The site on formate dehydrogenase subunit delta from Gammaproteobacteria poses a mixed chemical problem: a binder must cover methionines and aromatic rings while accommodating the polar and positively charged groups beside them.

Target sequence: MSDQQITNLIKMIDQIIANNLHHGDDDQVTDVAAGHLQKFWARSMKQQVIAYANSEGAELSPLAQKTIAKLQAVS

Starting minibinder, 84 residues: MLEEKLKKIIEKVKKEDKPEILEEAQKVLDDVSDELGISDGEDFEGIGDARYSLAITQNDKEAIKKQKKKLIKFMKKLLKRLEQ

Predicted structure:
């Protein structure tokens, strides 16, 4: 059962985005956030958020959706 | 050896809170996860590493101490599994 896990991962993505809003526009912020996930997150965590975004992703903000799309593109 | 790599990275994480060390640690942890068969549908505590990296990027000294302790505990748990 990973519902609490995916909720926690989404909250962390939102926190990473919020910490990096000063980098500029949406492309700059999501590049930095996706880079953080790529470098520092376990492969299973990256796979989980990508799967969530590709299924429903209903709880994802537009910036989180864009971040995960960029993560998937380099994965 | 993968056990030796994990032991070395545990010691590096104990000494320094640098992003470069964290990036190196995650590569080792992915290799350990592959060796132990930790994947989709298995209980995996990767969140500790991610929370530590978040704490470092936020420069939150209290969170760094807390999450570093959790990460080291997790890595030692994996080391025990490798030694079995």
């Amino acid at each position: 059962m990973s519902d609490q896990q995916i909720t926690n991962l989404i909250k962390m993505i939102d926190q990473i985005i919020a910490n990096n809003l000063h980098h500029g526009d949406d492309d700059q912020v999501t590049d930095v956030a996706a880079g953080h996930l790529q470098k520092f997150w376990a492969r299973s965590m990256k796979q989980q958020v990508i799967a969530y975004a590709n299924s429903e992703g209903a709880e994802l903000s537009p910036l989180a959706q864009k971040t995960i799309a960029k993560l998937q593109a380099v994965s | 050896m993968l056990e030796e790599k994990l032991k070395k990275i545990i010691e590096k994480v104990k000494k320094e809170d640098k992003p470069e060390i964290l990036e190196e640690a995650q590569k080792v942890l992915d290799d350990v996860s592959d060796e132990l068969g930790i994947s989709d549908g298995e209980d995996f505590e990767g969140i500790g590493d991610a929370r530590y990296s978040l704490a470092i990027t936020q420069n939150d000294k209290e969170a760094i101490k807390k999450q570093k302790k959790k990460l080291i505990k997790f890595m030692k748990k994996l080391l025990k599994r490798l030694e079995q």

The binder lays helix 2 along target K39 to R43, and helix 3 across target M12, I16 and their neighbours. All structures and binding effects here are computed predictions, not laboratory measurements. Each candidate is built on the incumbent, the best design so far, and only a winner's substitutions carry forward.

## Candidate 1: L22S, A50S

Binder L22 rests against target F40, while A50 sits among target M12, W41 and M45. With serine at both positions, predicted affinity is lower. No reliable pose emerges, but polar hydroxyls plausibly suit these greasy surroundings less well.

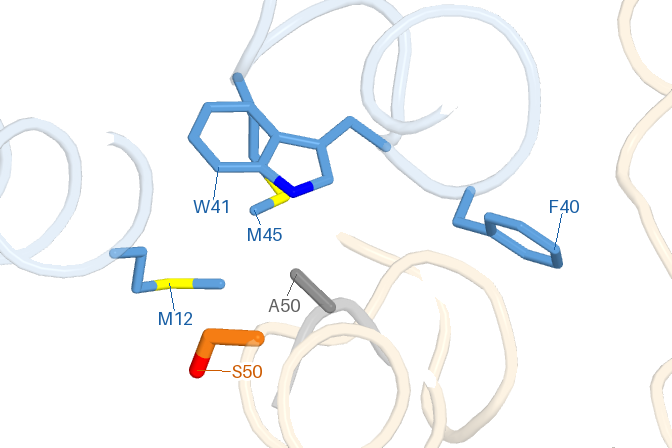
A50S, with the old side chain gray, the new one orange, and target M12, F40, W41 and M45 blue. Each close-up shows one of several predicted models, with close polar atoms joined by dashes; the text goes by what most predictions agree on, which may be fewer bonds.

## Candidate 2: E23K, A50L

Lysine reverses the charge of E23, which lies against target K39 and F40, and leucine enlarges A50 beside target W41. The candidate ranks far lower, and its placement is uncertain. Repulsion from target K39 and crowding around binder position 50 are both possible causes.

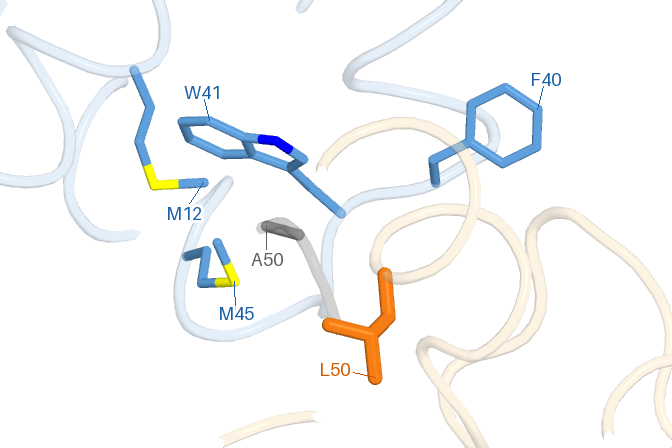
A50L among target M12, F40, W41 and M45.

## Candidate 3: D30F, L54Y

Aromatic rings replace D30, which hydrogen-bonds to the backbone of target R43, and L54, which touches target Q15 and I16. This is a much poorer predicted binder, with no dependable pose. Phenylalanine cannot make the aspartate's hydrogen bond, though the tyrosine's bulk may also matter.

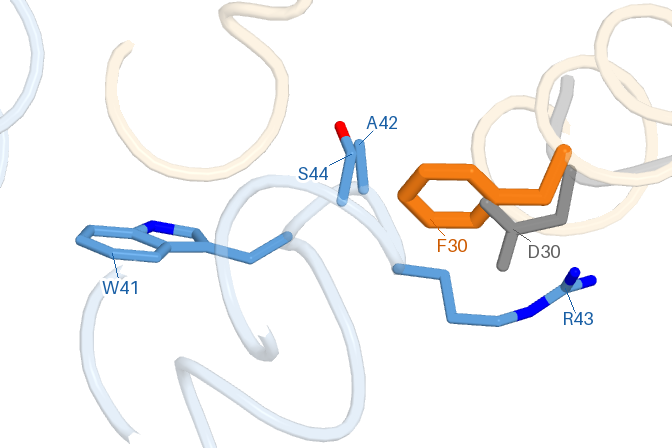
D30F overlaid on the incumbent's pose, near target W41 to S44.

## Candidate 4: E23I, D34H

Helix 2 gives up two acids: E23, beside target K39 and F40, and D34, which forms a salt bridge with target R43. Predicted affinity is far lower. The complex is too uncertain to inspect, but less negative charge probably makes a worse match for this basic stretch.

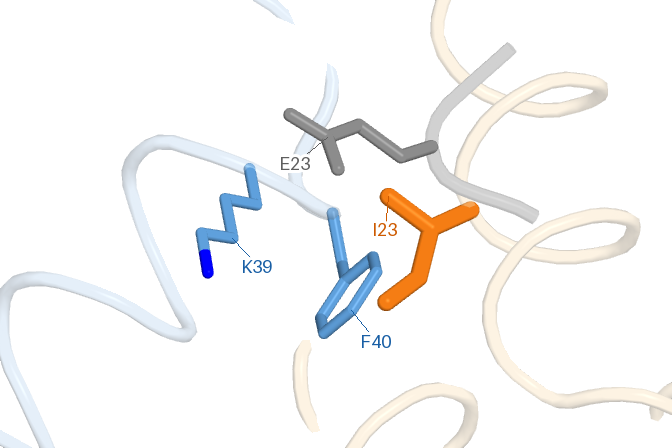
E23I overlaid on the incumbent's pose, beside target K39 and F40.

## Candidate 5: Q26D, Q58F

Binder Q26, lying across target F40, W41 and A42, becomes aspartate, and Q58, against target N19, becomes phenylalanine. The pair ranks far lower and yields no trustworthy pose. Burying a carboxylate near target backbone carbonyls could be costly, but the two effects cannot be separated.

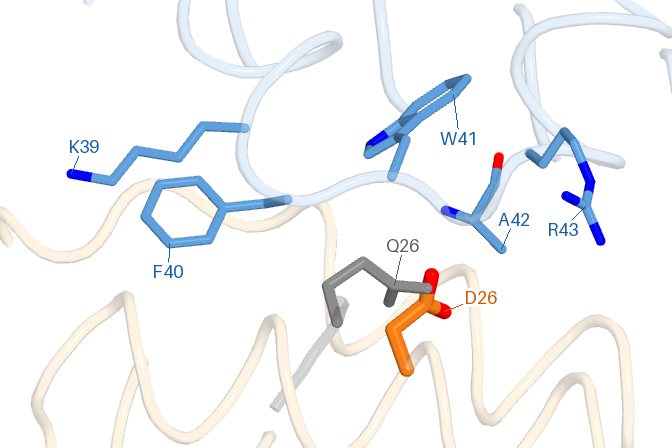
Q26D alongside target K39 to R43.

## Candidate 6: E23I

Here isoleucine alone replaces the glutamate that meets target K39 and F40. Predicted affinity is much lower, so this substitution is damaging even without D34H. With no credible pose, the reason is an inference: glutamate likely complements target K39, as neither isoleucine nor lysine can.

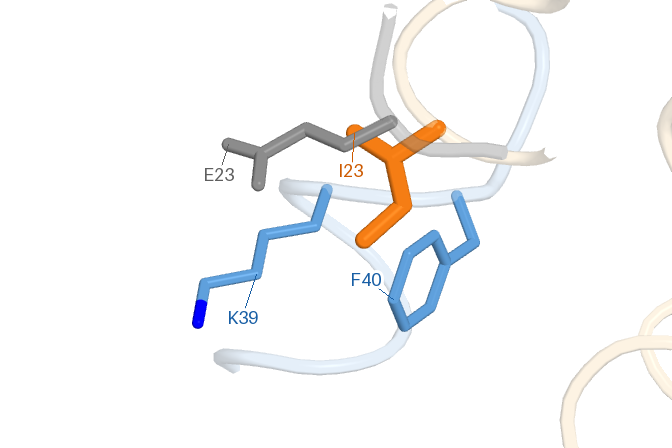
E23I near target K39 and F40, superimposed on the incumbent's pose.

## Candidate 7: Q26M, R51W

Methionine replaces Q26, over target F40 to A42, and tryptophan replaces R51, against target M12. The result is a far poorer predicted binder whose docking is unresolved. Extra hydrophobic surface is apparently not enough, perhaps because these shapes do not fit.

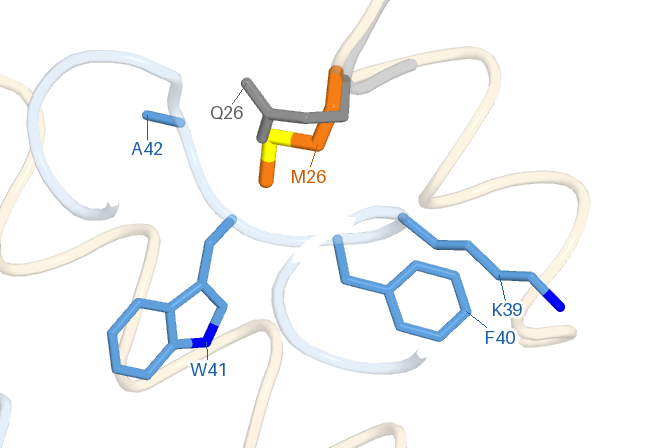
Q26M superimposed on the incumbent's pose, with target K39 to A42.

## Candidate 8: Q26S, D49L

Q26, spanning target F40 to A42, shrinks to serine, while D49 on helix 3, which only grazes target F40, becomes leucine. The candidate ranks higher and becomes the incumbent. S26 still touches target F40 and adds a hydrogen bond to the backbone of target W41, although binder S53 loses its bond to target H36. L49 remains marginal. A short, neutral hydroxyl may suit position 26 better than aspartate or methionine, but removing the charge at 49 could also contribute.

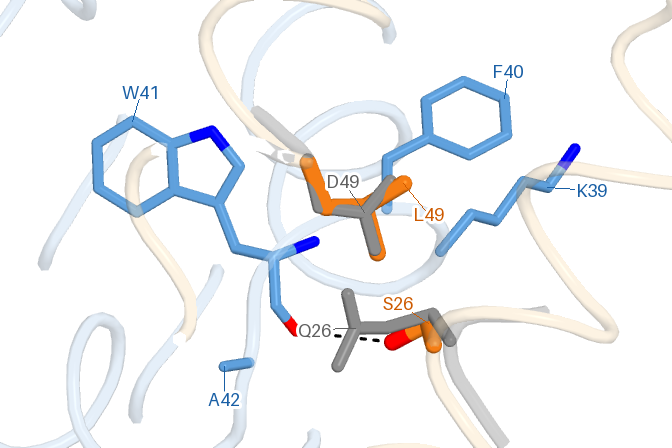
Q26S and D49L with target K39 to A42.

## Candidate 9: D30T, L49H

Threonine replaces D30, bonded to the backbone of target R43, and histidine replaces L49, at the fringe of target F40. Predicted affinity is far lower. H49 gains a hydrogen bond to the F40 backbone, but T30 scarcely reaches the target and S26 loses its bond to target W41. The new bond seemingly cannot offset the loosening of helix 2.

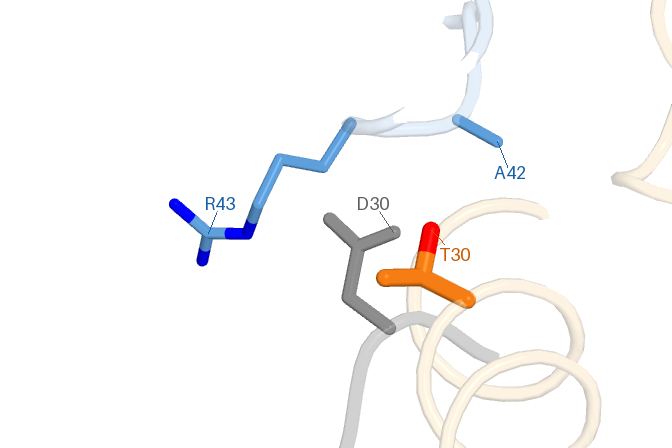
D30T beside target A42 and R43.

## Candidate 10: F44L, A50L

Leucine replaces both F44, which touches target Q5, and A50, among target M12, W41 and M45. This design ranks lower. Both leucines keep the same partners, so the contacts do not explain the drop.

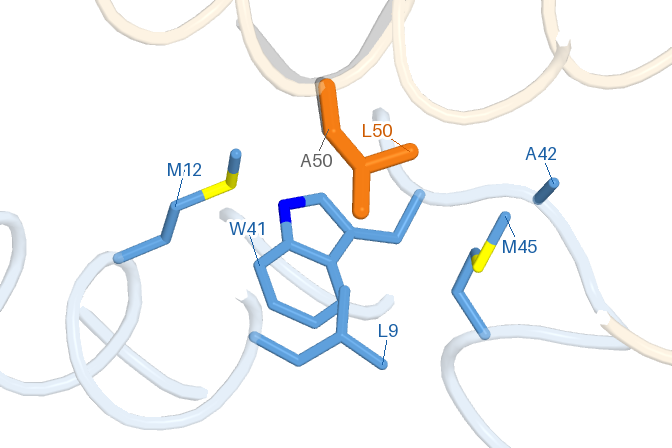
A50L amid target L9, M12, W41, A42 and M45.

## Candidate 11: G46L

G46 on helix 3, which hardly reaches target A42 and M45, becomes leucine. Predicted affinity is far higher, and L46 carries forward. The leucine itself only brushes target A42, S44 and M45. Elsewhere, S53 regains its bond to target H36, S26 switches its backbone partner from target W41 to K39, and A50 leaves target M45. The gain belongs to this one substitution but may be indirect: leucine favors a helix much more than glycine does, and could steady or reseat helix 3.

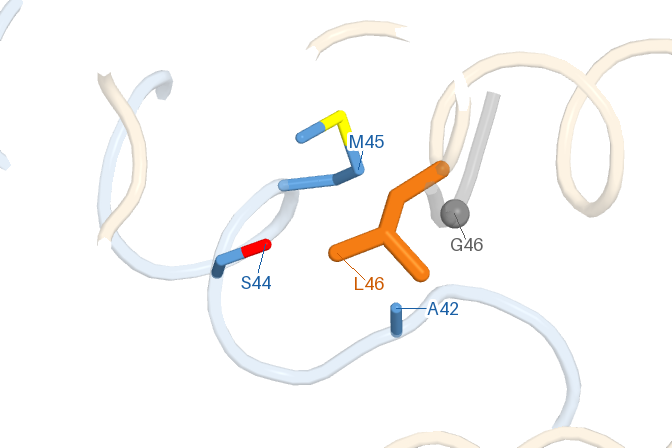
G46L facing target A42, S44 and M45.

## Candidate 12: P19V, D30E

P19, against target F40, becomes valine, and D30, at the backbone of target R43, lengthens to glutamate. The candidate ranks far lower. V19 retains its contact, and E30 keeps the backbone bond while adding a salt bridge to R43. However, S26 and S53 lose their hydrogen bonds and L54 leaves target M12, suggesting that a local gain comes at the expense of the wider fit.

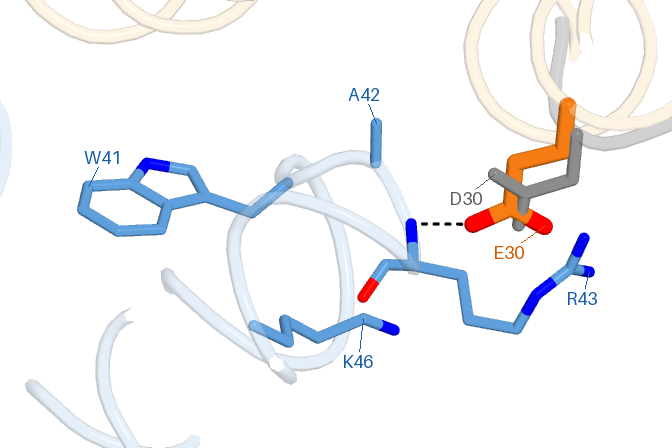
D30E with target W41, A42, R43 and K46.

## Candidate 13: L46A, A50R

L46, skimming target A42, S44 and M45, is trimmed to alanine, while A50, against target M12 and W41, becomes arginine. This is a much poorer predicted binder that cannot be placed with confidence. A long, charged side chain probably fits badly in the alanine's nonpolar niche, and losing L46 may add to the cost.

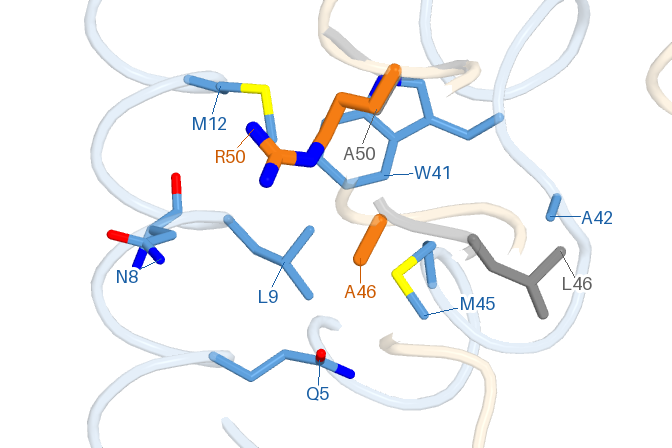
A50R and L46A overlaid on the incumbent's pose, with target residues including M12, W41 and M45.

## Candidate 14: L46Q, L54I

Glutamine replaces L46, at the edge of target A42, S44 and M45, and isoleucine replaces L54, on target M12 and Q15. Predicted affinity is much lower. Q46 hydrogen-bonds to target S44 and I54 adds target I16, while S26 returns to target W41 and A50 to target M45. That partly reverses the shift seen with G46L, hinting that L46 helps set the binder's seating, though I54 may share responsibility.

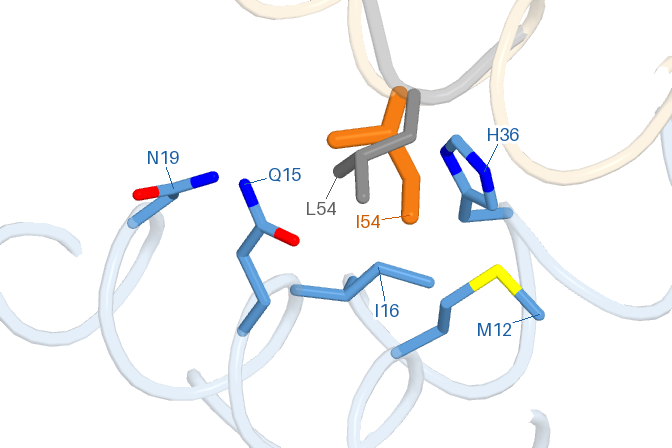
L54I near target M12, Q15, I16, N19 and H36.

## Candidate 15: L22S, R51T

Small polar residues replace L22, on target F40, and R51, on target M12. The pair ranks lower. Both contacts survive, but binder I47 trades target M12 for Q5, T57 reaches target F40, and S53 loses its bond to target H36. The shorter side chains may support the interface less fully.

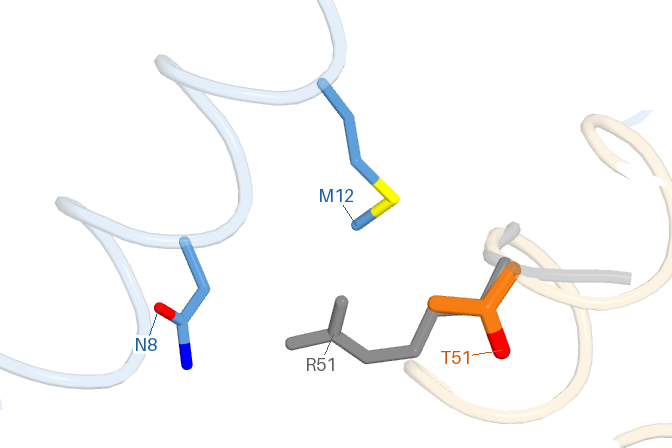
R51T beside target N8 and M12.

## Candidate 16: D43F, T57L

On helix 3, D43, which has no consistent target contact, becomes phenylalanine, and T57, against target H36, becomes leucine. This is a better predicted binder and the new incumbent. F43 lies against target S44 and M45, and L57 reaches target I16 and N19 as well as H36. Binder L46 and L49 also close onto target M45. Broader nonpolar coverage likely explains the gain, though neither substitution is tested alone.

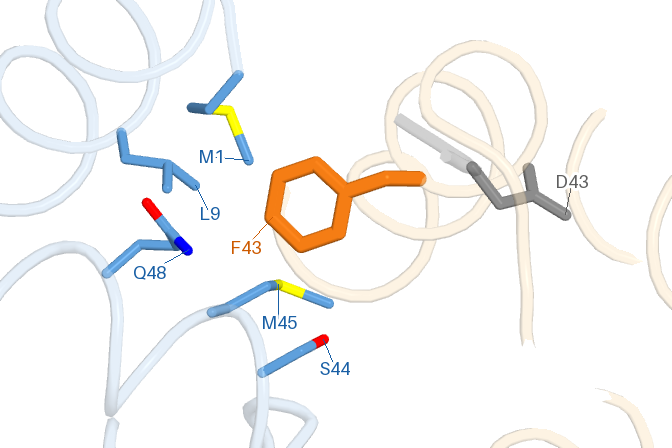
D43F with target M1, L9, S44, M45 and Q48.

## Candidate 17: D30Q, L54W

Glutamine replaces D30, which touches target A42 and bonds to the R43 backbone, and tryptophan replaces L54, on target M12, Q15 and I16. The design ranks far lower. Q30 keeps the backbone bond and adds bonds to target S44, while W54 exchanges target M12 for N19. S26 loses target K39 and F40, and L46 leaves target M45, so the larger residues may be displacing their neighbours.

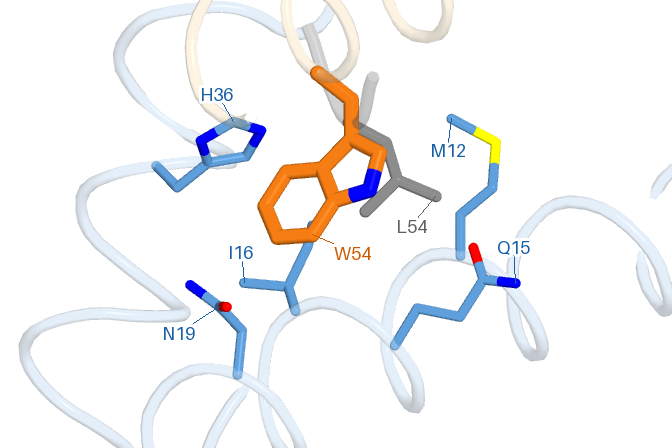
L54W near target M12, Q15, I16, N19 and H36.

## What this target wants

The best design is candidate 16, carrying Q26S, D43F, G46L, D49L and T57L. Its interface is modelled with confidence, and its predicted affinity is far higher than that of the start.

Final sequence: MLEEKLKKIIEKVKKEDKPEILEEASKVLDDVSDELGISDGEFFELIGLARYSLAILQNDKEAIKKQKKKLIKFMKKLLKRLEQ

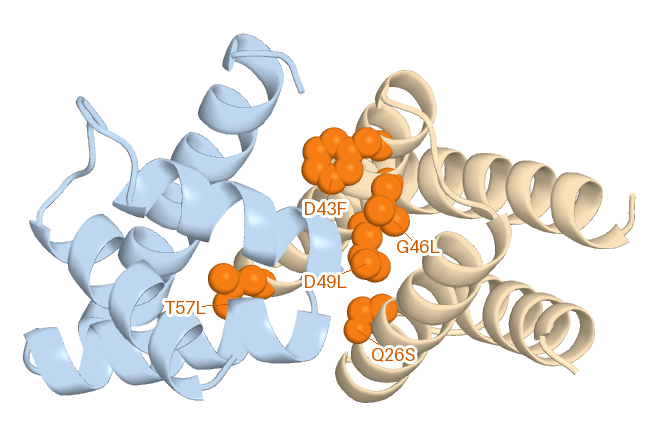
The final complex, with the target pale blue, the binder pale orange and side chains that differ from the start as orange spheres.

On helix 2, the predictions favor acids facing the target's basic stretch: E23 beside target K39, D30 at the backbone of target R43, and D34 paired with its charge. Only E23 is tested alone, but every candidate replacing D30 ranks far lower, even with glutamate. Binder P19 and L22 cover target F40, and a small serine at 26 bonds to the nearby backbone.

On helix 3, they favor nonpolar side chains of the right size: F43, L46 and L49 around target M45, a small A50 against target M12 and W41, and L54 and L57 over target I16, with S53 supplying a hydrogen bond to target H36. Leucine at 46 has the clearest individual support. They disfavor losing the acids, making position 22 polar, or adding bulk at 50 and 54, although most of that evidence comes from paired substitutions. An extra hydrogen bond or salt bridge is a poor predicted trade when the surrounding contacts give way.